Mutations in an antibody Fv modelled against a DUF1858 domain-containing protein

A phenylalanine on a helix of the target, a DUF1858 domain-containing protein, is the landmark of this site, and both chains of the starting antibody Fv gather around its ring. All structures and binding effects described here come from a predictive model, and none from the laboratory.

Target: MKISKDMTIGEVVRNHPECVEVLFNFGLGCVGCPSAQAETIEEACSVHGMDVNELVEALNKEAK

Starting Fv: VH: QVQLVQSGAEVKKPGASVKVSCKASGYDFLSYAVHWVRQAPGQRLEWMGWISPKYGVTRYSQKFQDRVTITRDTSTTTAYMELSSLRSEDTAVYYCALENMRYLTLALEIWGQGTMVTVSS VL: DIVMTQSPDSLAVSLGERATINCKSSQSLFHSLFEKDALAWYQQKPGQPPNLLIYWASTRFSGVPDRFSGSGSGTDFTLTISSLQAEDVAVYYCHQSLQSPDTFGGGTKVEIK

Backbone model:
């Protein structure tokens, strides 16, 4: 597992640029500000009412 | 060759529901998010929500969240928008439009022809 | 919601002259990931859907003539038609996609003088 729920959105984008499409397909395109990029995957899912397991699974499917 | 063909015009009474279809062809259906945008006569464009066909994830404008449902059928490459509890102010042309999720332009590249929905008592 | 304000509401320009349309957002449209402004411009002719002209504030969409250009940043944006043609008579809309819900400007009607 290359991506975990405690990674920040910024870390995911920097370390796994191939996953940006997944973030946008989950409606996380609002990561356009630095404070949004400082949230963990878990925090972002909580704020947006998303299933963290579904997002982490989708991210790891695309991660290289 | 990308095409979006929407279902035909509808006339509805207040309180009814309408379901508009948007049939896509000529591209990879899973590579584009499908947005729904409406335009009342003489008014500006108003965003209603979108769906990622790949994951089935939806987002709705808070204004419509209680009344709109956006769905898709990947086997027929068709997106749907259903608006319930119709009022006269819902009279508008309803568009589906595509956002390229691969290039992430954040813009609506391709638009359906529009579906006129008229709500009258 | 981010409020998009266009000016003028309408303008009349002689054939071959420059048309300038302004759009102001109630807050910055700068997207820190892409380091660009999430601002698009559309053309809409009567009875037709909108057509994309410009995205990321200044990038022309494929097939859009060179006379269309976008500029500006942050909260202030401009669409310029450098030499107005008869086929450019339409209503023009700006659109922000930085923050949900997406919002559009009120439109600017461009006519031949």
């Amino acid at each position: 597992m290359k991506i975990s729920k405690d990674m920040t959105i910024g870390e995911v984008v920097r370390n796994h640029p191939e996953c940006v499409e997944v973030l946008f397909n989950f409606g996380l395109g609002c990561v356009g500000c630095p404070s949004a990029q400082a949230e963990t995957i878990e925090e972002a899912c909580s704020v947006h009412g998303m299933d963290v397991n579904e997002l982490v699974e989708a991210l790891n499917k695309e991660a290289k | 060759q990308v095409q979006l063909v929407q279902s035909g015009a509808e006339v509805k009474k207040p309180g009814a529901s309408v379901k508009v279809s948007c049939k896509a062809s000529g591209y990879d259906f899973l590579s584009y998010a499908v947005h729904w945008v409406r335009q009342a006569p003489g008014q500006r464009l108003e965003w209603m929500g979108w769906i990622s066909p790949k994951y089935g994830v939806t987002r709705y404008s808070q204004k419509f969240q209680d009344r709109v449902t956006i769905t898709r059928d990947t086997s027929t490459t068709t997106a749907y928008m259903e608006l319930s509890s119709l009022r006269s102010e819902d009279t508008a042309v309803y568009y589906c439009a595509l956002e390229n999720m691969r290039y992430l332009t954040l813009a609506l590249e391709i638009w359906g022809q529009g579906t006129m929905v008229t709500v009258s008592s | 919601d981010i409020v998009m304000t266009q000016s003028p509401d309408s303008l009349a320009v002689s054939l071959g002259e420059r048309a300038t349309i302004n759009c102001k957002s109630s807050q910055s449209l700068f997207h820190s990931l892409f380091e660009k402004d999430a601002l698009a411009w559309y053309q809409q002719k009567p009875g037709q859907p909108p057509n994309l002209l410009i995205y990321w504030a200044s990038t022309r969409f494929s097939g859009v003539p060179d006379r269309f250009s976008g500029s500006g940043s942050g909260t202030d944006f401009t669409l310029t038609i450098s030499s107005l043609q008869a086929e450019d008579v339409a209503v023009y809309y700006c659109h922000q996609s930085l923050q949900s819900p997406d919002t559009f400007g009120g439109g600017t009607k461009v006519e031949i003088k």

Antibody residues are marked HC (heavy chain) or LC (light chain) and numbered sequentially along each chain, without an antibody numbering scheme. Unmarked residues belong to the target.

The phenylalanine is F24, initially contacted by HC M101, HC L104 and HC L106 of CDR-H3 and by LC F34 of CDR-L1. CDR-H2 covers the adjacent N25, F26 and G27, while CDR-L1 also reaches V13, V20 and the loop around G32. Each mutant is built on and compared with the baseline, the best design up to that point.

The first mutant is HC A33R + HC K54R + LC S32H. HC A33 has no stable contact, HC K54 grazes E62, and LC S32 hydrogen-bonds to Q37 and the G32 backbone. The mutant is predicted to bind far better and becomes the baseline. HC R33 donates a hydrogen bond to the F24 backbone, HC R54 lies near E21, and LC H32 trades the serine's hydrogen bonds for packing against G32 and P34. HC W50 loses contact with N25. An arginine can reach a backbone carbonyl that alanine cannot, which plausibly helps, although the three contributions are not separable.

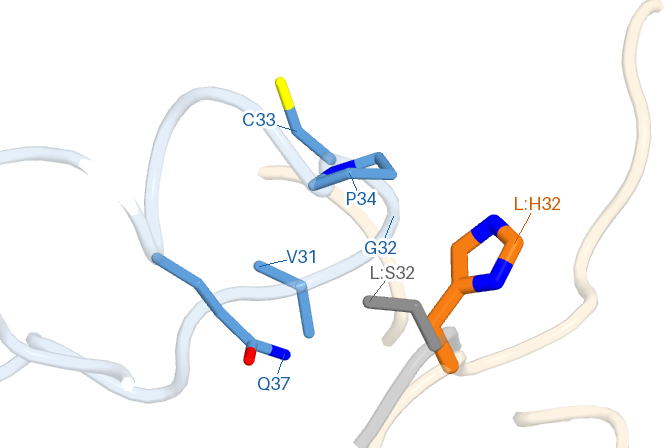
LC S32H near target G32, P34 and Q37, with the old side chain in gray, the new one in orange and target residues in blue. Here and below, any dashes link polar atoms that lie close in one sampled model; the discussion ignores those that don't recur across predictions.

HC R102K + LC H31Q replaces an arginine that brushes E21 and a histidine that now rests on V31. The calculation favors the pair, and both are carried forward. HC K102 remains marginal to E21, but LC Q31 hydrogen-bonds to the G29 backbone, and LC L33 gains contact with V20. A flexible amide suits the exposed backbone of a glycine-rich loop and may explain the gain, though it is not tested alone.

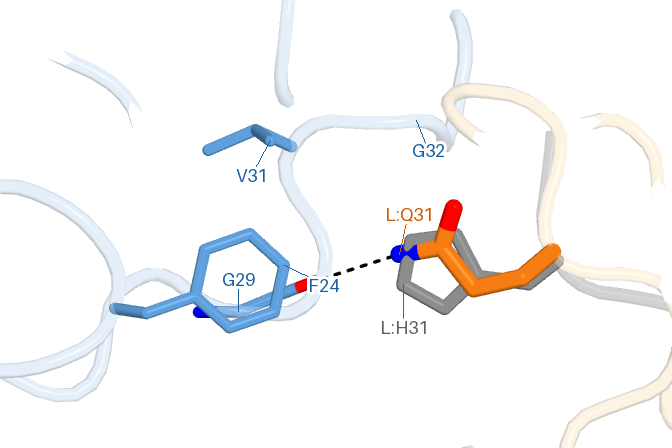
LC H31Q with target F24, G29, V31 and G32.

In HC W50E + HC R54K + HC M101V, the original residues respectively cover G27, form a salt bridge with E21 (in this model of the baseline), and lie against F24 and N25. The combination is predicted to be severely damaging. No reliable bound arrangement emerges, so new contacts cannot be assigned. Placing a charge where a large ring sat and shortening the methionine could each undermine the central packing.

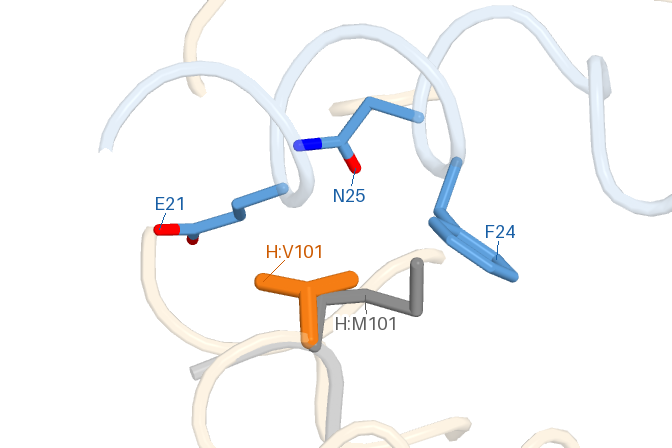
HC M101V with target E21, F24 and N25.

HC P53V alters a CDR-H2 proline that makes no consistent contact with the target. Computed binding goes up, and the valine joins the baseline. It does not engage the target either, but nearby HC Y55 now reaches V22. The benefit is probably indirect, with removal of the proline's backbone constraint letting the loop settle differently.

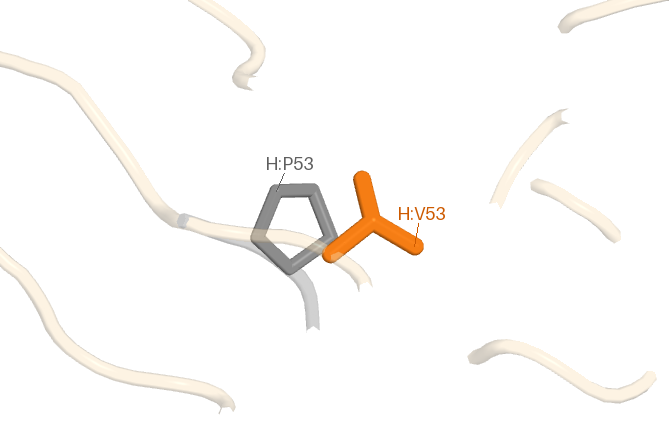
HC P53V, with no target residue close enough to be drawn.

HC Y55F + LC L33P + LC D102Q involves a tyrosine lying against V22, N25, F26 and A58, a leucine against V20 and F24, and an aspartate with no regular partner on the target. This mutant is inferior by the score. HC F55 keeps the tyrosine's contacts, LC Q102 adds none, and HC R54 forms salt bridges with E21 and E62. LC P33, however, leaves V20 and F24 for V31, making lost hydrophobic packing the likeliest cause.

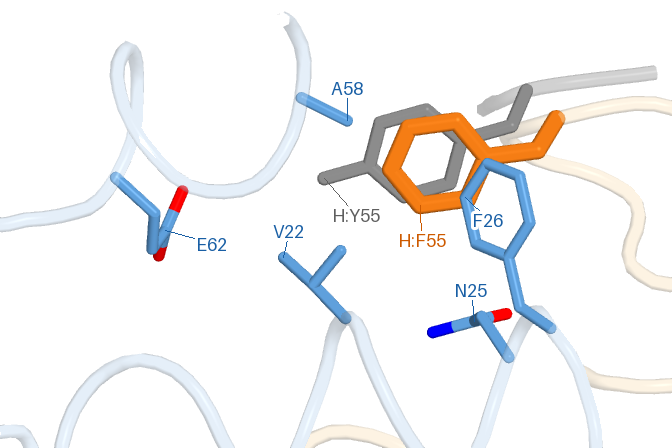
HC Y55F with target V22, N25, F26, A58 and E62.

HC Y55F + LC L33P changes the same tyrosine and leucine while retaining LC D102. It is predicted to bind worse than the baseline. The proline again contacts only V31, both HC R54 salt bridges appear, and HC K102 leans on E21. The decline therefore does not require LC D102Q, and the added contacts with acidic residues do not prevent it.

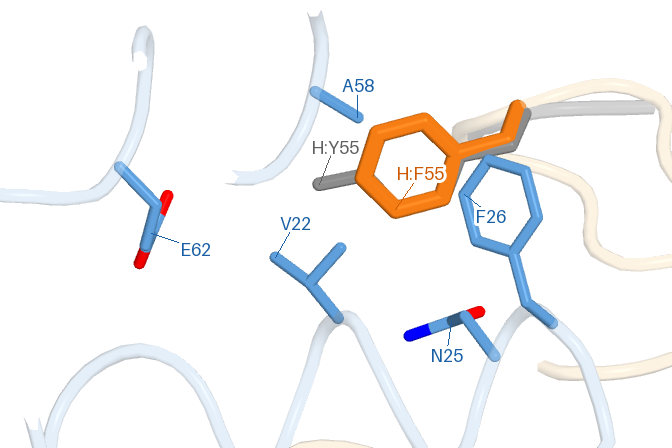
HC Y55F beside target V22, N25, F26 and A58.

HC Y103E + LC L33P pairs the change at the leucine touching V20 and F24 with one at a CDR-H3 tyrosine that lacks stable contacts. The calculation disfavors it. HC E103 finds no partner, and LC P33 sits against V31 and G32. HC L104 gains E21 while HC Y55 loses V22. The proline is the common feature of these three mutants, which strengthens the suspicion against it.

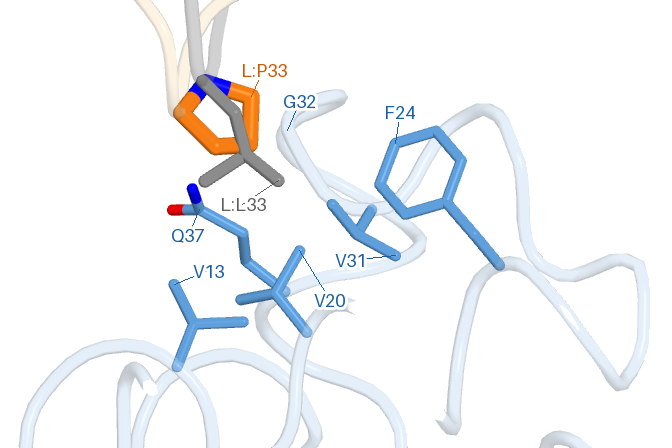
LC L33P with target V13, V20, F24, V31 and G32.

HC S52T + HC R54L + LC L33F replaces a serine hydrogen-bonded to N25, an arginine at the edge of E21, and the leucine on V20 and F24. Computed binding drops sharply. HC T52 touches N25 without the hydrogen bond, and HC L54 has no lasting contact. LC F33 keeps V20 and F24 and adds V31 and G32, but HC L106 loses F24, while HC K102 forms a salt bridge with E21. The larger ring may crowd the packing around F24, although the lost hydrogen bond and charge are equally plausible causes.

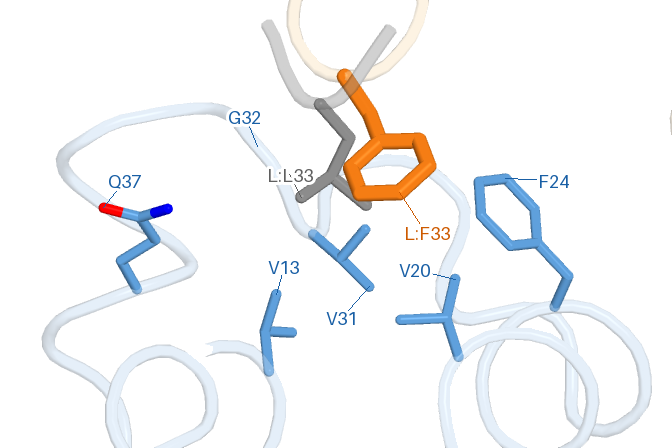
LC L33F with target V20, F24, V31 and G32.

HC L30T + HC Y55F combines a CDR-H1 position that does not engage the target with the tyrosine spanning V22, N25, F26 and A58. The pair is predicted to be tolerated, with no clear gain, and is not adopted. HC T30 stays uninvolved, HC F55 preserves the ring contacts, and HC R54 bridges to E21 and E62. Neither mutation appears to disturb anything essential.

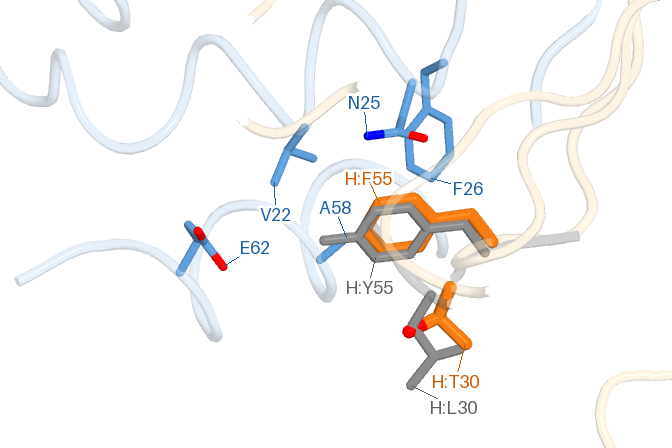
HC L30T + HC Y55F with target V22, N25, F26 and A58.

HC Y55F alone removes just the hydroxyl from the ring on that patch. Computed binding is essentially unchanged, and the baseline keeps tyrosine. The packing is preserved, suggesting that the hydroxyl is dispensable. The HC R54 salt bridges recur without a net benefit, perhaps because exposed charges are already well solvated by water.

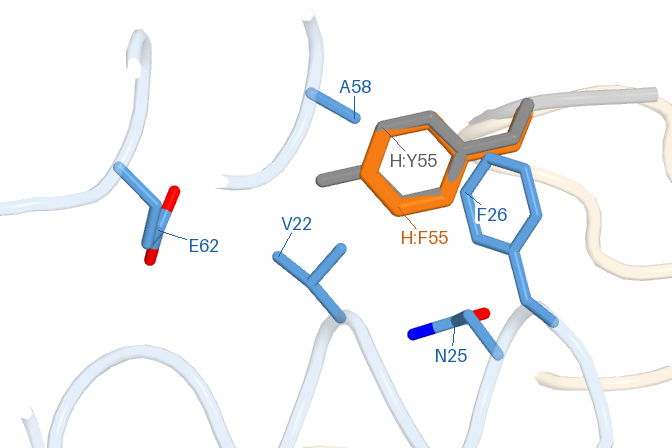
HC Y55F with target V22, N25, F26, A58 and E62.

HC W50A + HC L104Y changes the tryptophan over G27 and a leucine touching F24. The mutant is far inferior by the score. HC Y104 contacts V20, E21 and F24 and hydrogen-bonds to the E21 backbone, and HC R54 pairs with E21. HC A50, though, no longer reaches the target, and HC R59 loses the hydrogen bond it makes to the G27 backbone in the baseline. Glycine lets a broad ring approach the main chain closely, so removing the tryptophan probably leaves a gap, but a cost from the bulkier tyrosine is not excluded.

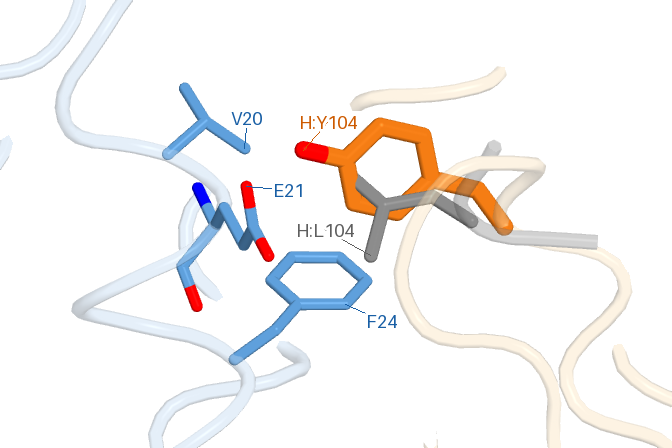
HC L104Y with target V20, E21 and F24.

HC S52A + HC Y55F + HC V57I alters the serine bonded to N25, the tyrosine beside it and a valine resting on F26. It is predicted to bind worse. HC F55 and HC I57 keep their predecessors' contacts and the HC R54 salt bridges return, but HC A52 cannot hydrogen-bond to N25. Since HC Y55F is neutral alone, that missing bond is a reasonable explanation, with the extra bulk of isoleucine an alternative.

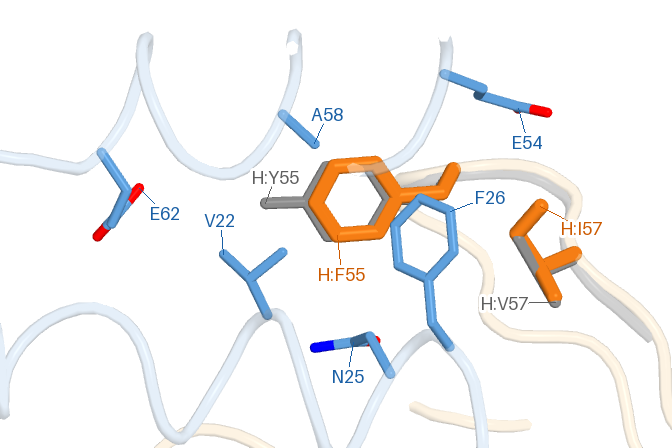
HC Y55F + HC V57I with target V22, N25, F26 and A58.

HC Y55V puts a small branched side chain in place of the ring covering V22, N25, F26 and A58. The calculation strongly disfavors it, and the complex can no longer be modelled with confidence. Because phenylalanine is tolerated here, hydrophobicity alone seems insufficient, and the reach and flat face of an aromatic ring appear to matter.

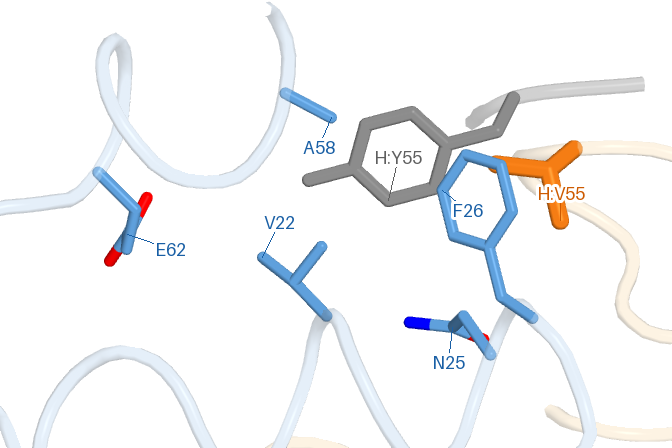
HC Y55V with target V22, N25, F26 and A58.

LC L33P by itself replaces the leucine that touches V20 and F24. Computed binding falls steeply. The proline contacts V31 and G32 instead, probably being too short to fill the leucine's place, and it may also reshape CDR-L1. This mutation is thus enough to account for the earlier declines that included it, though the contacts do not explain why those were milder.

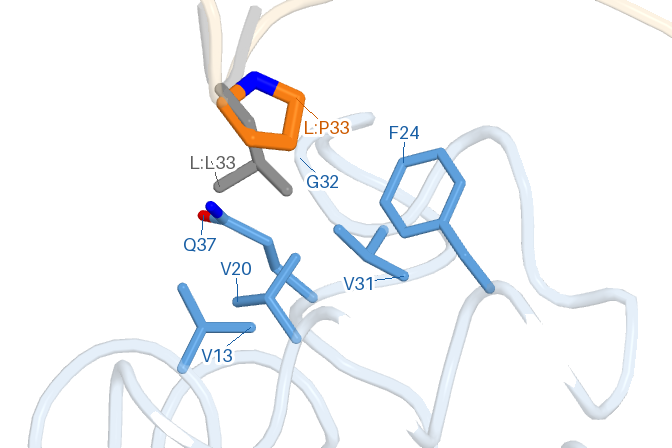
LC L33P with target V20, F24, V31 and G32.

HC W50M + HC V57K + HC L104R replaces nonpolar residues lying on G27, F26 and F24, respectively. The set is predicted to be highly damaging and yields no dependable model of the complex. Positive charges are likely to be costly against the two phenylalanines, and methionine lacks the breadth of tryptophan, but no single mutation can be blamed.

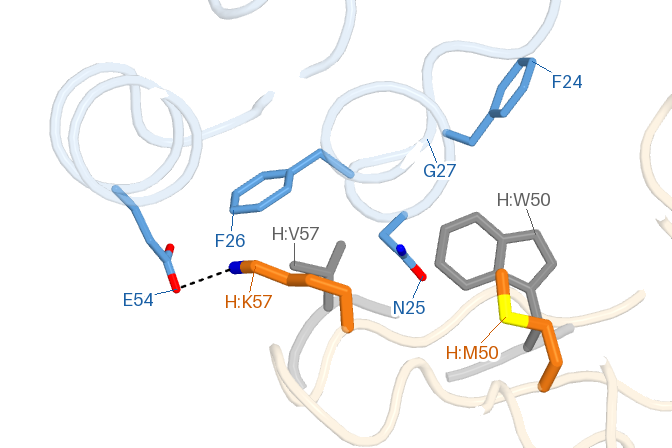
HC W50M + HC V57K with target F24, N25, F26 and G27.

LC S100T adds a methyl group to a CDR-L3 serine that has no persistent target contact. The calculation is indifferent, and the serine is retained. The threonine also stays out of the interface, as might be expected of a conservative change at this position.

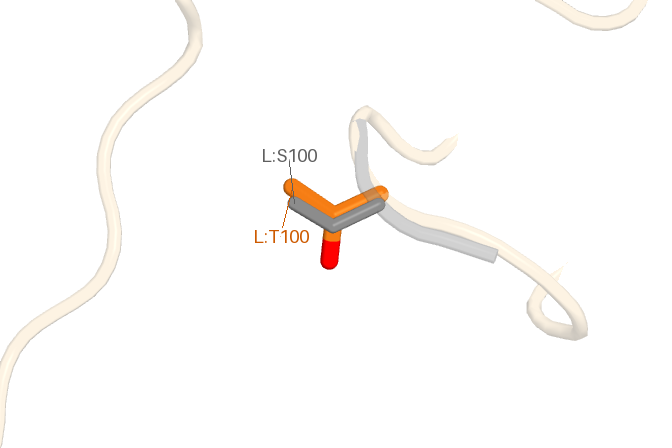
LC S100T, with no target residue near enough to be shown.

The best design is therefore the starting Fv with HC A33R + HC P53V + HC K54R + HC R102K + LC H31Q + LC S32H. It is predicted to bind far better than the start, through a confidently modelled interface.

Final Fv: VH: QVQLVQSGAEVKKPGASVKVSCKASGYDFLSYRVHWVRQAPGQRLEWMGWISVRYGVTRYSQKFQDRVTITRDTSTTTAYMELSSLRSEDTAVYYCALENMKYLTLALEIWGQGTMVTVSS VL: DIVMTQSPDSLAVSLGERATINCKSSQSLFQHLFEKDALAWYQQKPGQPPNLLIYWASTRFSGVPDRFSGSGSGTDFTLTISSLQAEDVAVYYCHQSLQSPDTFGGGTKVEIK

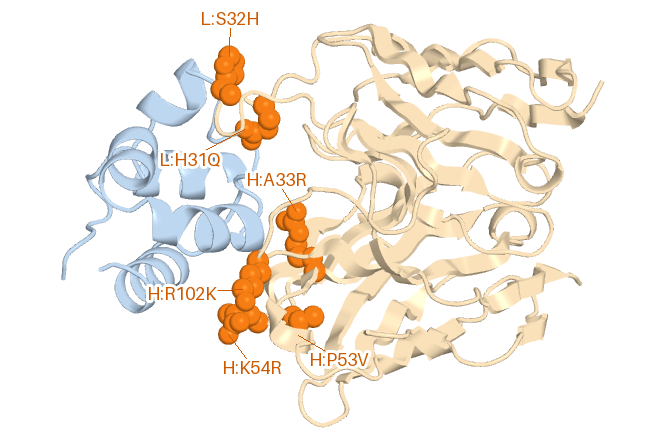
The final complex, with the target in pale blue, the Fv in pale orange and side chains that differ from the start as orange spheres.

The predictions favor a nonpolar enclosure for F24, supplied by HC M101, HC L104, HC L106, LC F34 and LC L33, the last also reaching V20. The neighbouring surface calls for an aromatic ring at HC 55, either tyrosine or phenylalanine, supported by a valine at HC 53. These, with the leucine at LC 33, are the preferences backed by single mutations. Combined mutants further suggest keeping HC W50 over G27, a small nonpolar HC V57 on F26, and HC S52 hydrogen-bonded to N25. The favored design also offers hydrogen-bond donors to the target backbone, with HC R33 at F24, HC R59 at G27 and LC Q31 at G29, and lays LC H32 against G32.

The calculations argue against proline at LC 33 and valine at HC 55 and, less directly, against replacing HC W50 or bringing charge onto the contacts with F24 and F26. Extra salt bridges to E21 and E62 bring no evident predicted gain and do not rescue mutants that give up the central packing.